# Point mutations in a nanobody against a GIL1/IRKI C-terminal domain-containing protein

The target was a GIL1/IRKI C-terminal domain-containing protein from commelinid plants, and the sequence used may represent a single domain of it. The binding site was largely helical, with a short stretch of loop, and presented a mixture of charged, polar and hydrophobic side chains.

Target sequence: MLSAGVFDSVLRDALRVAHRFARALAEVLRSAGWDLAAAAAAAYPGVSYSKPGHCRYALLSRVCLAMFDGFDSYQFGSTADTDMLEGIDLAIRRNESLRRFIEHSDADPMELMNSSPDCEFALFCDRKYKQLIHPGIESSLFENSECGILPVMGAAGPLYELFVAMASSIWTLHRLAWAYDPAVGIFQVGRGTEYSSVYMENIVPRKGFSVSKELGKPVRPKVGFTVVPGFRLGGTVIQCRVYLDCGTKEEGIIGSL

Starting nanobody (VHH) sequence: ELQLVESGGGLVQAGGSLTVSCAASGFELQFRPSGWSRQAPGKERELVAGIRQSGKTTYADTVKGRFTISRDNAKNTLYLQMNSLKPEDTAMYYCARSDTPSLLLRSFQYWGQGTQVTVSG

Predicted starting complex, target first:
């Protein structure tokens, strides 16, 4: 039985891996001498961070943007999607997607990559790896001659294994999304969008925030950027997670949910 | 929020049997691999049994045929049935849940506090 709770549980597991990957990537880049605060500023100009460590959310945002790109297509943005949608019965597609979700969930992703380097999942990993590390897409973030993160990941390194685990989790989540009727929708919100607890959640943990009465007026926070996309399952919304652009000191941040 | 709580450890005679259990909260065990590891005094932690999302199981050679891992999805609980226990099975037994689809020990990110199993001979 496919419920919103099942999707949410699988999504939460995938996001835990994405968080681990982004954290590991940040450490490797910092060790290589990269200025992550400058990179965050280049990726999302004009956003004020209440703590220096919050620039990590910009990195996670860029990772999620790359990994979820194409999620709203049946073939996850593959070029084959234009050829294979010839009026196939939607119930058959949903059943096939569920079968593939179950099958791929039980596979060790590194073993699969090694034994079947030309399978659909391996091609997905190659596409997302290139998208994530390609300097031309986000060249404003990186001024180095090597460009991107290719030299620091290594084909057999722990960071690459974590990348593959993240890719497997999101690949599997996509198969689950297309097993729903209707298929799970994905969404993000743009900079400057007014905060709404219907569609979004502040990614910074709350610490007893209250509405500020600056100049005697309530101040409603606005989105700086989406960190983690949101999802729609029929009439149910799984909130996206956003970094709010308040521009205040840590203790003075106005967060409302 | 995320917890793994082991129970059922104790003292048992060599050749005896014991079942340890692990209650999970904050996530569903069925969506990632989970397993049991053990650490004897002065030894490194080792994975003794694992169970995948499908229910497929794996075992360390030292316990194969004697130990059985199982999972009750409705109770969100993991079990390890240990038969024909030997003194070398004496260890702290830890429940673990993987963060990824892998059963490799380094992929286990969530751990319980452990339950002691002592086998006297």
């Amino acid at each position: 039985m496919l419920s919103a709770g099942v999707f949410d549980s699988v999504l939460r597991d995938a996001l835990r891996v994405a968080h681990r990957f982004a954290r590991a990537l940040a450490e490797v880049l910092r060790s290589a001498g990269w200025d992550l605060a400058a990179a965050a500023a280049a990726a999302y100009p004009g956003v004020s961070y209440s703590k220096p460590g919050h620039c990590r959310y910009a990195l996670l945002s860029r990772v999620c943007l790359a990994m979820f790109d194409g999620f709203d297509s049946y073939q996850f943005g593959s070029t084959a999607d234009t050829d294979m949608l010839e009026g196939i019965d939607l119930a058959i597609r949903r059943n096939e997607s569920l079968r593939r979700f179950i099958e791929h969930s039980d596979a060790d992703p590194m073993e699969l990559m090694n034994s079947s380097p030309d399978c659909e999942f391996a091609l997905f990993c190659d596409r997302k790896y290139k998208q994530l590390i390609h300097p031309g897409i986000e060249s404003s973030l990186f001024e180095n001659s090597e460009c991107g993160i290719l030299p620091v990941m290594g084909a057999a390194g722990p960071l690459y294994e974590l990348f593959v685990a993240m890719a497997s989790s999101i690949w599997t989540l996509h198969r689950l999304a297309w097993a729903y009727d209707p298929a799970v929708g994905i969404f993000q919100v743009g900079r400057g969008t007014e905060y709404s607890s219907v569609y979004m959640e502040n990614i910074v943990p709350r610490k007893g925030f209250s509405v500020s009465k600056e100049l005697g007026k309530p101040v409603r926070p606005k989105v700086g950027f989406t960190v983690v996309p949101g999802f729609r399952l029929g009439g149910t919304v799984i909130q996206c997670r956003v970094y709010l652009d308040c521009g205040t000191k840590e203790e003075g941040i106005i967060g409302s949910l | 929020e995320l917890q793994l709580v082991e129970s059922g450890g104790g003292l048992v005679q060599a050749g005896g049997s014991l079942t340890v259990s692990c209650a999970a909260s904050g996530f569903e065990l069925q969506f990632r691999p989970s397993g049991w590891s053990r650490q004897a005094p002065g030894k490194e932690r080792e994975l003794v049994a694992g169970i995948r999302q499908s229910g497929k199981t794996t075992y360390a050679d030292t316990v194969k045929g004697r130990f059985t891992i199982s999972r009750d999805n409705a109770k969100n609980t993991l079990y390890l049935q240990m038969n024909s226990l030997k003194p070398e099975d004496t260890a702290m037994y830890y429940c673990a849940r993987s963060d990824t689809p892998s059963l490799l020990l380094r992929s286990f990110q969530y751990w319980g506090q452990g339950t002691q199993v002592t086998v006297s001979g």

Residues are numbered sequentially along each chain, without an antibody numbering scheme. All structures and effects on binding were computed, so they are plausible estimates rather than measurements.

In the starting model, the binder's CDR1 lay against target V6, S9, V10 and D13, and its CDR2 met target S105 and D106. CDR3 reached target residues from D13 to R20, as well as P109, E161 and A165. Each trial introduced a mutation into the running best, initially the starting design, and was compared with it.

## Trial 1: S107K

The CDR3 mutation S107K was predicted to weaken binding. Binder S107 had no stable contact with the target, and the lysine variant could not be placed with confidence. The contacts therefore did not explain the result, and serine was retained.

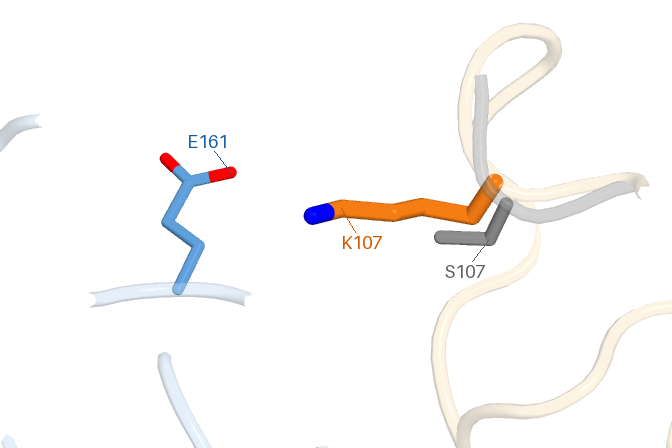
S107K laid onto the earlier design's pose, with the old side chain in gray, the new one in orange and target E161 in blue. Throughout, dashed lines are the polar contacts of just the one model drawn; the text goes by what most predictions agree on, which may be fewer bonds.

## Trial 2: D99Q

D99Q, also in CDR3, gave a far poorer predicted binder and was set aside. Binder D99 had rested against target R20 and formed a salt bridge with it, whereas the variant had no reliable binding arrangement. Glutamine is longer and neutral, so the loss of a negative charge beside the target's arginines was a likely cause.

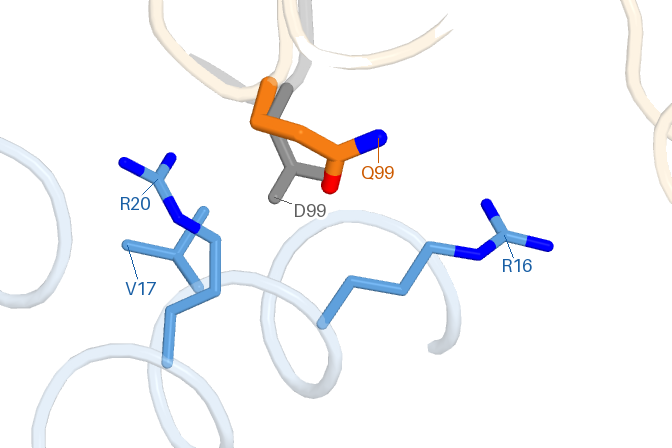
D99Q laid onto the earlier design's pose, with target R16, V17 and R20.

## Trial 3: S102N

In CDR3, S102N was predicted to be severely damaging and was not kept. Binder S102 had only grazed target D108, yet with asparagine the placement of the nanobody became uncertain. The larger amide may have fitted poorly beside the target's loop, although so faint a contact did not establish this.

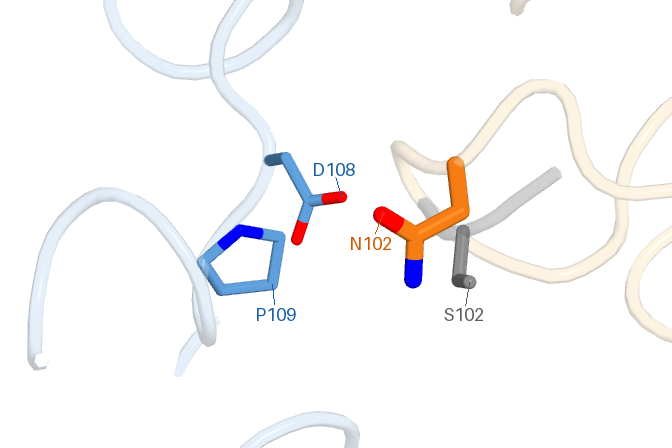
S102N beside target D108 and P109.

## Trial 4: Q53F

With Q53F in CDR2, the nanobody was predicted to bind far more tightly, and this variant became the running best. Binder Q53 had hydrogen-bonded to the backbone of target S105. The phenylalanine instead nestled against target F101, I102 and S105, while its backbone hydrogen-bonded to target D106.

An aromatic ring probably covered this hydrophobic patch better than a polar amide could. Contacts also shifted in CDR3, where binder D99 gained a salt bridge with target R16 but came close to the like-charged target D13.

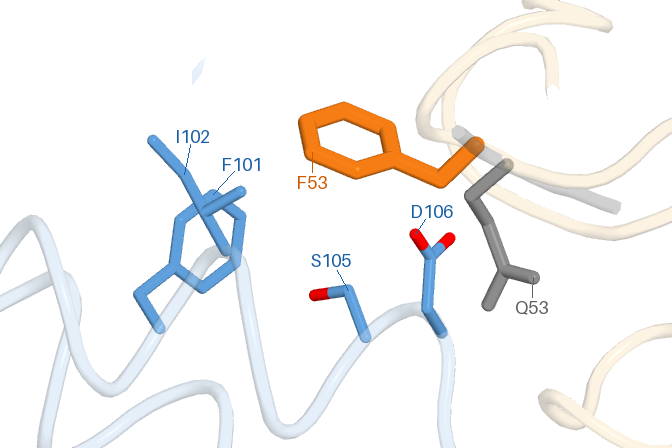
Q53F with target F101, I102, S105 and D106.

## Trial 5: Y110F

Y110F, at the end of CDR3, was predicted to weaken binding greatly, so tyrosine stayed. Binder Y110 had made only marginal contact with target R16, and phenylalanine lay more fully against it. However, binder D99 lost its salt bridge with R16, along with its proximity to target D13. Removing the hydroxyl may thus have rearranged the charged cluster at a cost that the added packing did not repay.

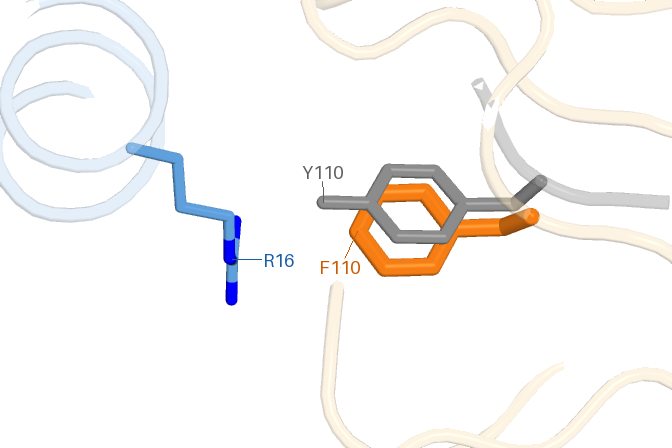
Y110F beside target R16.

## Trial 6: R52E

The CDR2 charge reversal R52E produced a much poorer predicted binder and was dropped. Binder R52 had lain against target D106 and hydrogen-bonded to its backbone, but no dependable complex emerged for the variant. Glutamate could not donate that hydrogen bond and was probably repelled by the target's aspartate.

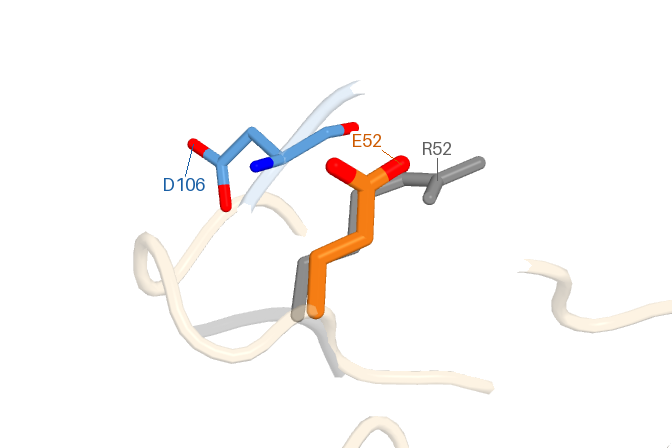
R52E laid onto the earlier design's pose, with target D106.

## Trial 7: S102N in the Q53F background

S102N, now made in the design carrying F53, was again predicted to be highly damaging. In this background binder S102 hydrogen-bonded to target D108, and the asparagine variant once more lacked a trustworthy placement. The agreement between backgrounds suggested that the position suited a small hydroxyl side chain better than a bulkier polar one. Serine remained in the running best.

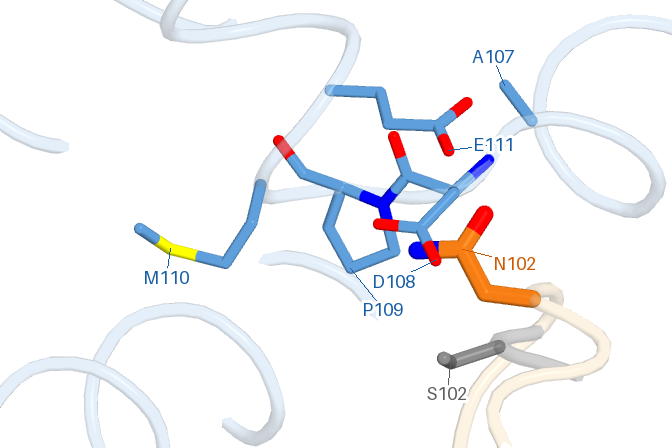
S102N laid onto the earlier design's pose, with target residues A107 through E111.

## Trial 8: S54G

The CDR2 variant S54G was predicted to bind much more weakly and was not carried forward. Binder S54 had hydrogen-bonded to target D106 through both its backbone and its side chain, while the glycine variant's binding mode was uncertain. Glycine removed the hydroxyl and may also have made the loop too flexible to present its backbone consistently.

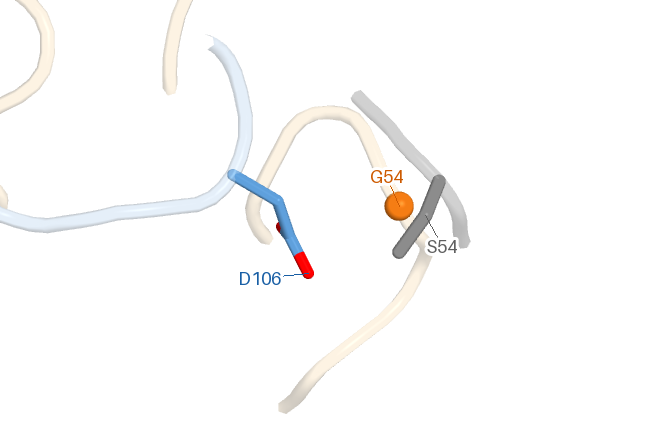
S54G beside target D106.

## Trial 9: E28T

E28T, in CDR1, was predicted to be advantageous and joined Q53F in the running best. Binder E28 had merely brushed target S9, whereas threonine formed a hydrogen bond with it. The short hydroxyl-bearing side chain appeared better matched to this serine, although removal of the negative charge could also have contributed.

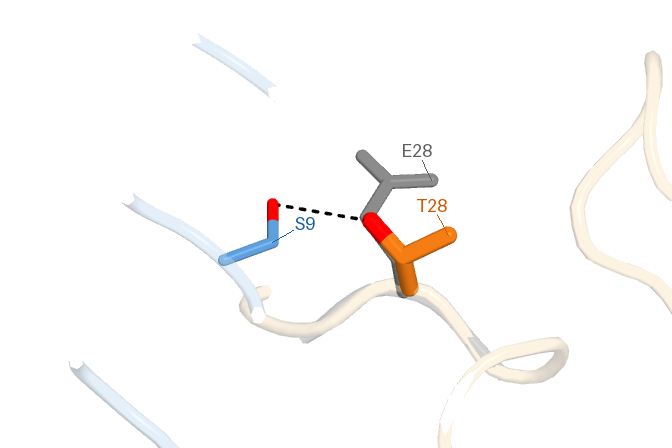
E28T beside target S9.

## Trial 10: R106T

The CDR3 mutation R106T was predicted to be tolerated, leaving the running best unchanged. Binder R106 had formed a salt bridge with target E161, and threonine made no persistent target contact. The ion pair apparently added little, as can happen when the cost of taking charges out of water offsets their attraction.

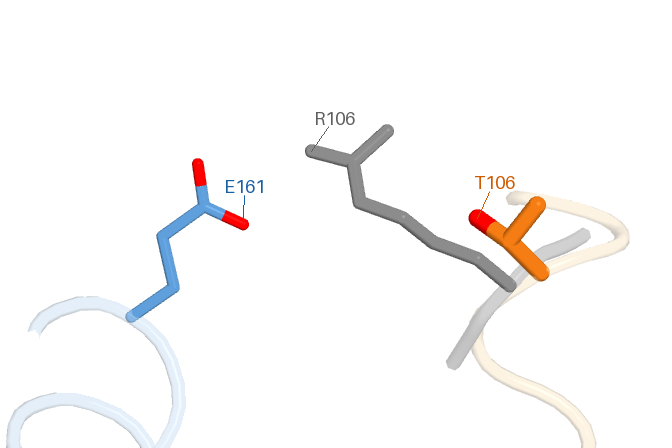
R106T with target E161.

## Trial 11: R106H

At the same position, R106H left predicted binding about the same and was not adopted. Histidine replaced the salt bridge to target E161 with a glancing contact, and binder D99 no longer packed against target R16. Together with the threonine variant, this suggested that the bridge to E161 was dispensable.

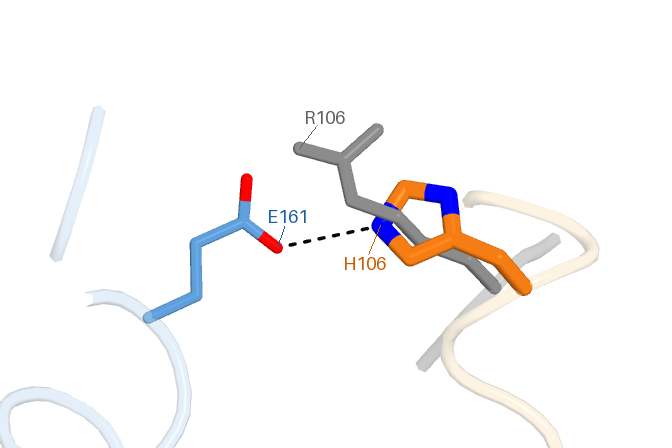
R106H with target E161.

## Trial 12: T100L

T100L, in CDR3, yielded a comparable predicted binder, and threonine was kept. Binder T100 had sat against target A165, whereas leucine lay against target V17 and R20. Meanwhile, binder F31 lost its packing with target V6. The larger side chain seemed to exchange one set of contacts for another without net gain.

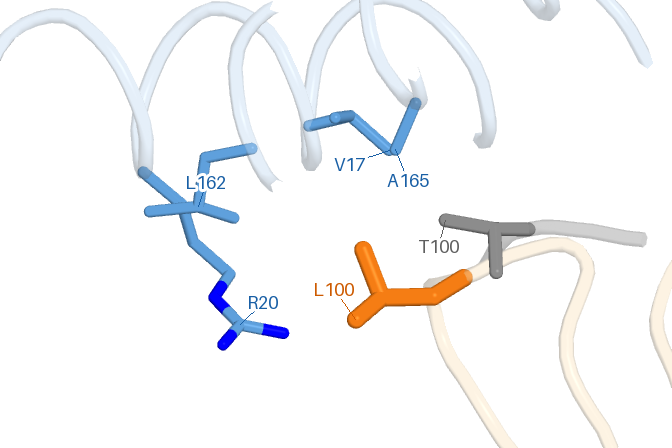
T100L among target V17, R20, L162 and A165.

## Trial 13: F53G

The CDR2 mutation F53G was predicted to weaken binding sharply, so phenylalanine remained. The packing of binder F53 against target F101, I102 and S105 disappeared, as did its backbone hydrogen bond to target D106, which glycine scarcely reached. This supported the view that the ring anchored CDR2, although added loop flexibility may have compounded the loss.

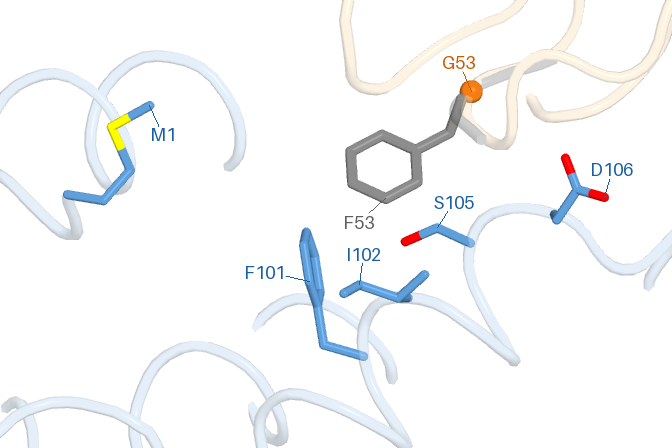
F53G with target M1, F101, I102, S105 and D106.

## Trial 14: P101H

P101H, in CDR3, gave a better predicted binder, which became the running best. Binder P101 had rested on target P109. Histidine instead contacted target S105 and T172 and hydrogen-bonded to target S168, so its polar ring probably suited this hydroxyl-rich surface. The gain came despite the loss of the hydrogen bond between binder T28 and target S9.

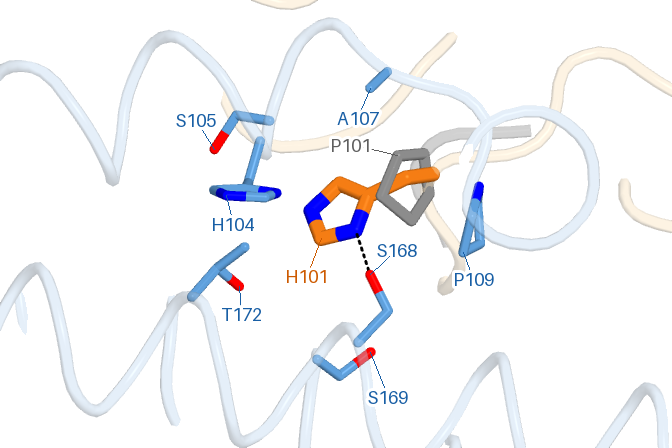
P101H with surrounding target residues, including S105, P109, S168 and T172.

## Trial 15: S54M

With S54M in CDR2, the nanobody was predicted to bind more weakly, and serine was retained. Methionine preserved the backbone hydrogen bond to target D106 and lay against target I102 and D106, but it lost the side-chain hydrogen bond. Both glycine and methionine had now fared worse than serine, which pointed to the hydroxyl as the valuable feature.

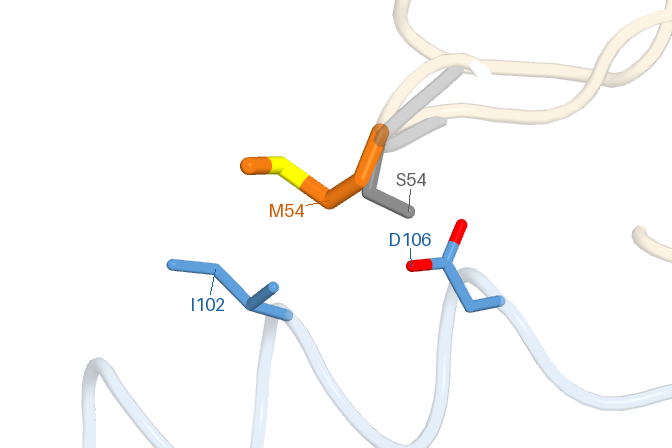
S54M beside target I102 and D106.

## The design carrying E28T, Q53F and P101H

The best design overall combined E28T, Q53F and P101H. It was a far better predicted binder than the starting nanobody, and its interface was modelled with confidence.

Final sequence: ELQLVESGGGLVQAGGSLTVSCAASGFTLQFRPSGWSRQAPGKERELVAGIRFSGKTTYADTVKGRFTISRDNAKNTLYLQMNSLKPEDTAMYYCARSDTHSLLLRSFQYWGQGTQVTVSG

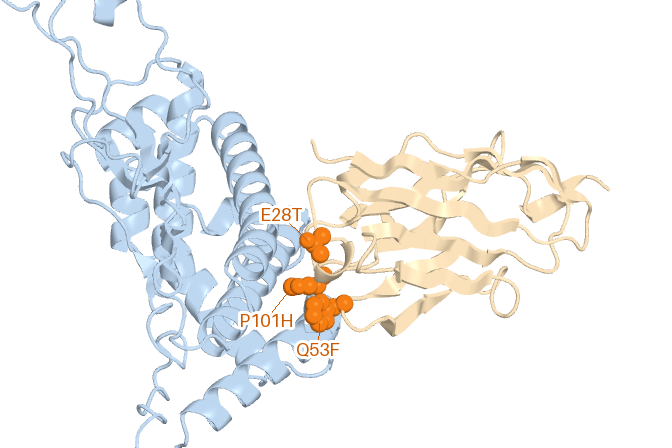
The whole final complex, with the target in pale blue, the binder in pale orange and the side chains that differ from the start as orange spheres.

## What the predictions favored at this site

In CDR2, the predictions favored an aromatic side chain at binder position 53, covering target F101 and I102. On either side, binder R52 and S54 supplied a positive charge and a small hydroxyl at target D106.

In CDR3, they favored an acidic residue at binder position 99 near target R16 and R20, histidine at 101 reaching target S168 and T172, and serine at 102 beside target D108. Tyrosine was preferred to phenylalanine at binder position 110, and serine to lysine at 107, despite little direct contact. Binder positions 100 and 106 accepted the replacements tried.

In CDR1, threonine was preferred to glutamate at binder position 28, although its hydrogen bond did not persist. The final interface also included binder F31 against target V6, S9 and V10, binder R32 at target D13 and S169, and a salt bridge from binder R97 to target D13. These binder residues were never varied, so their importance was untested.

The changes to avoid, according to the predictions, were a negative charge at binder position 52, glycine at 53 or 54, loss of the charge at 99, asparagine at 102, lysine at 107, and removal of the hydroxyl at 54 or 110. Added packing was predicted to be advantageous at the hydrophobic patch reached by binder F53, but it did not compensate for the polar interactions lost with S54M or Y110F.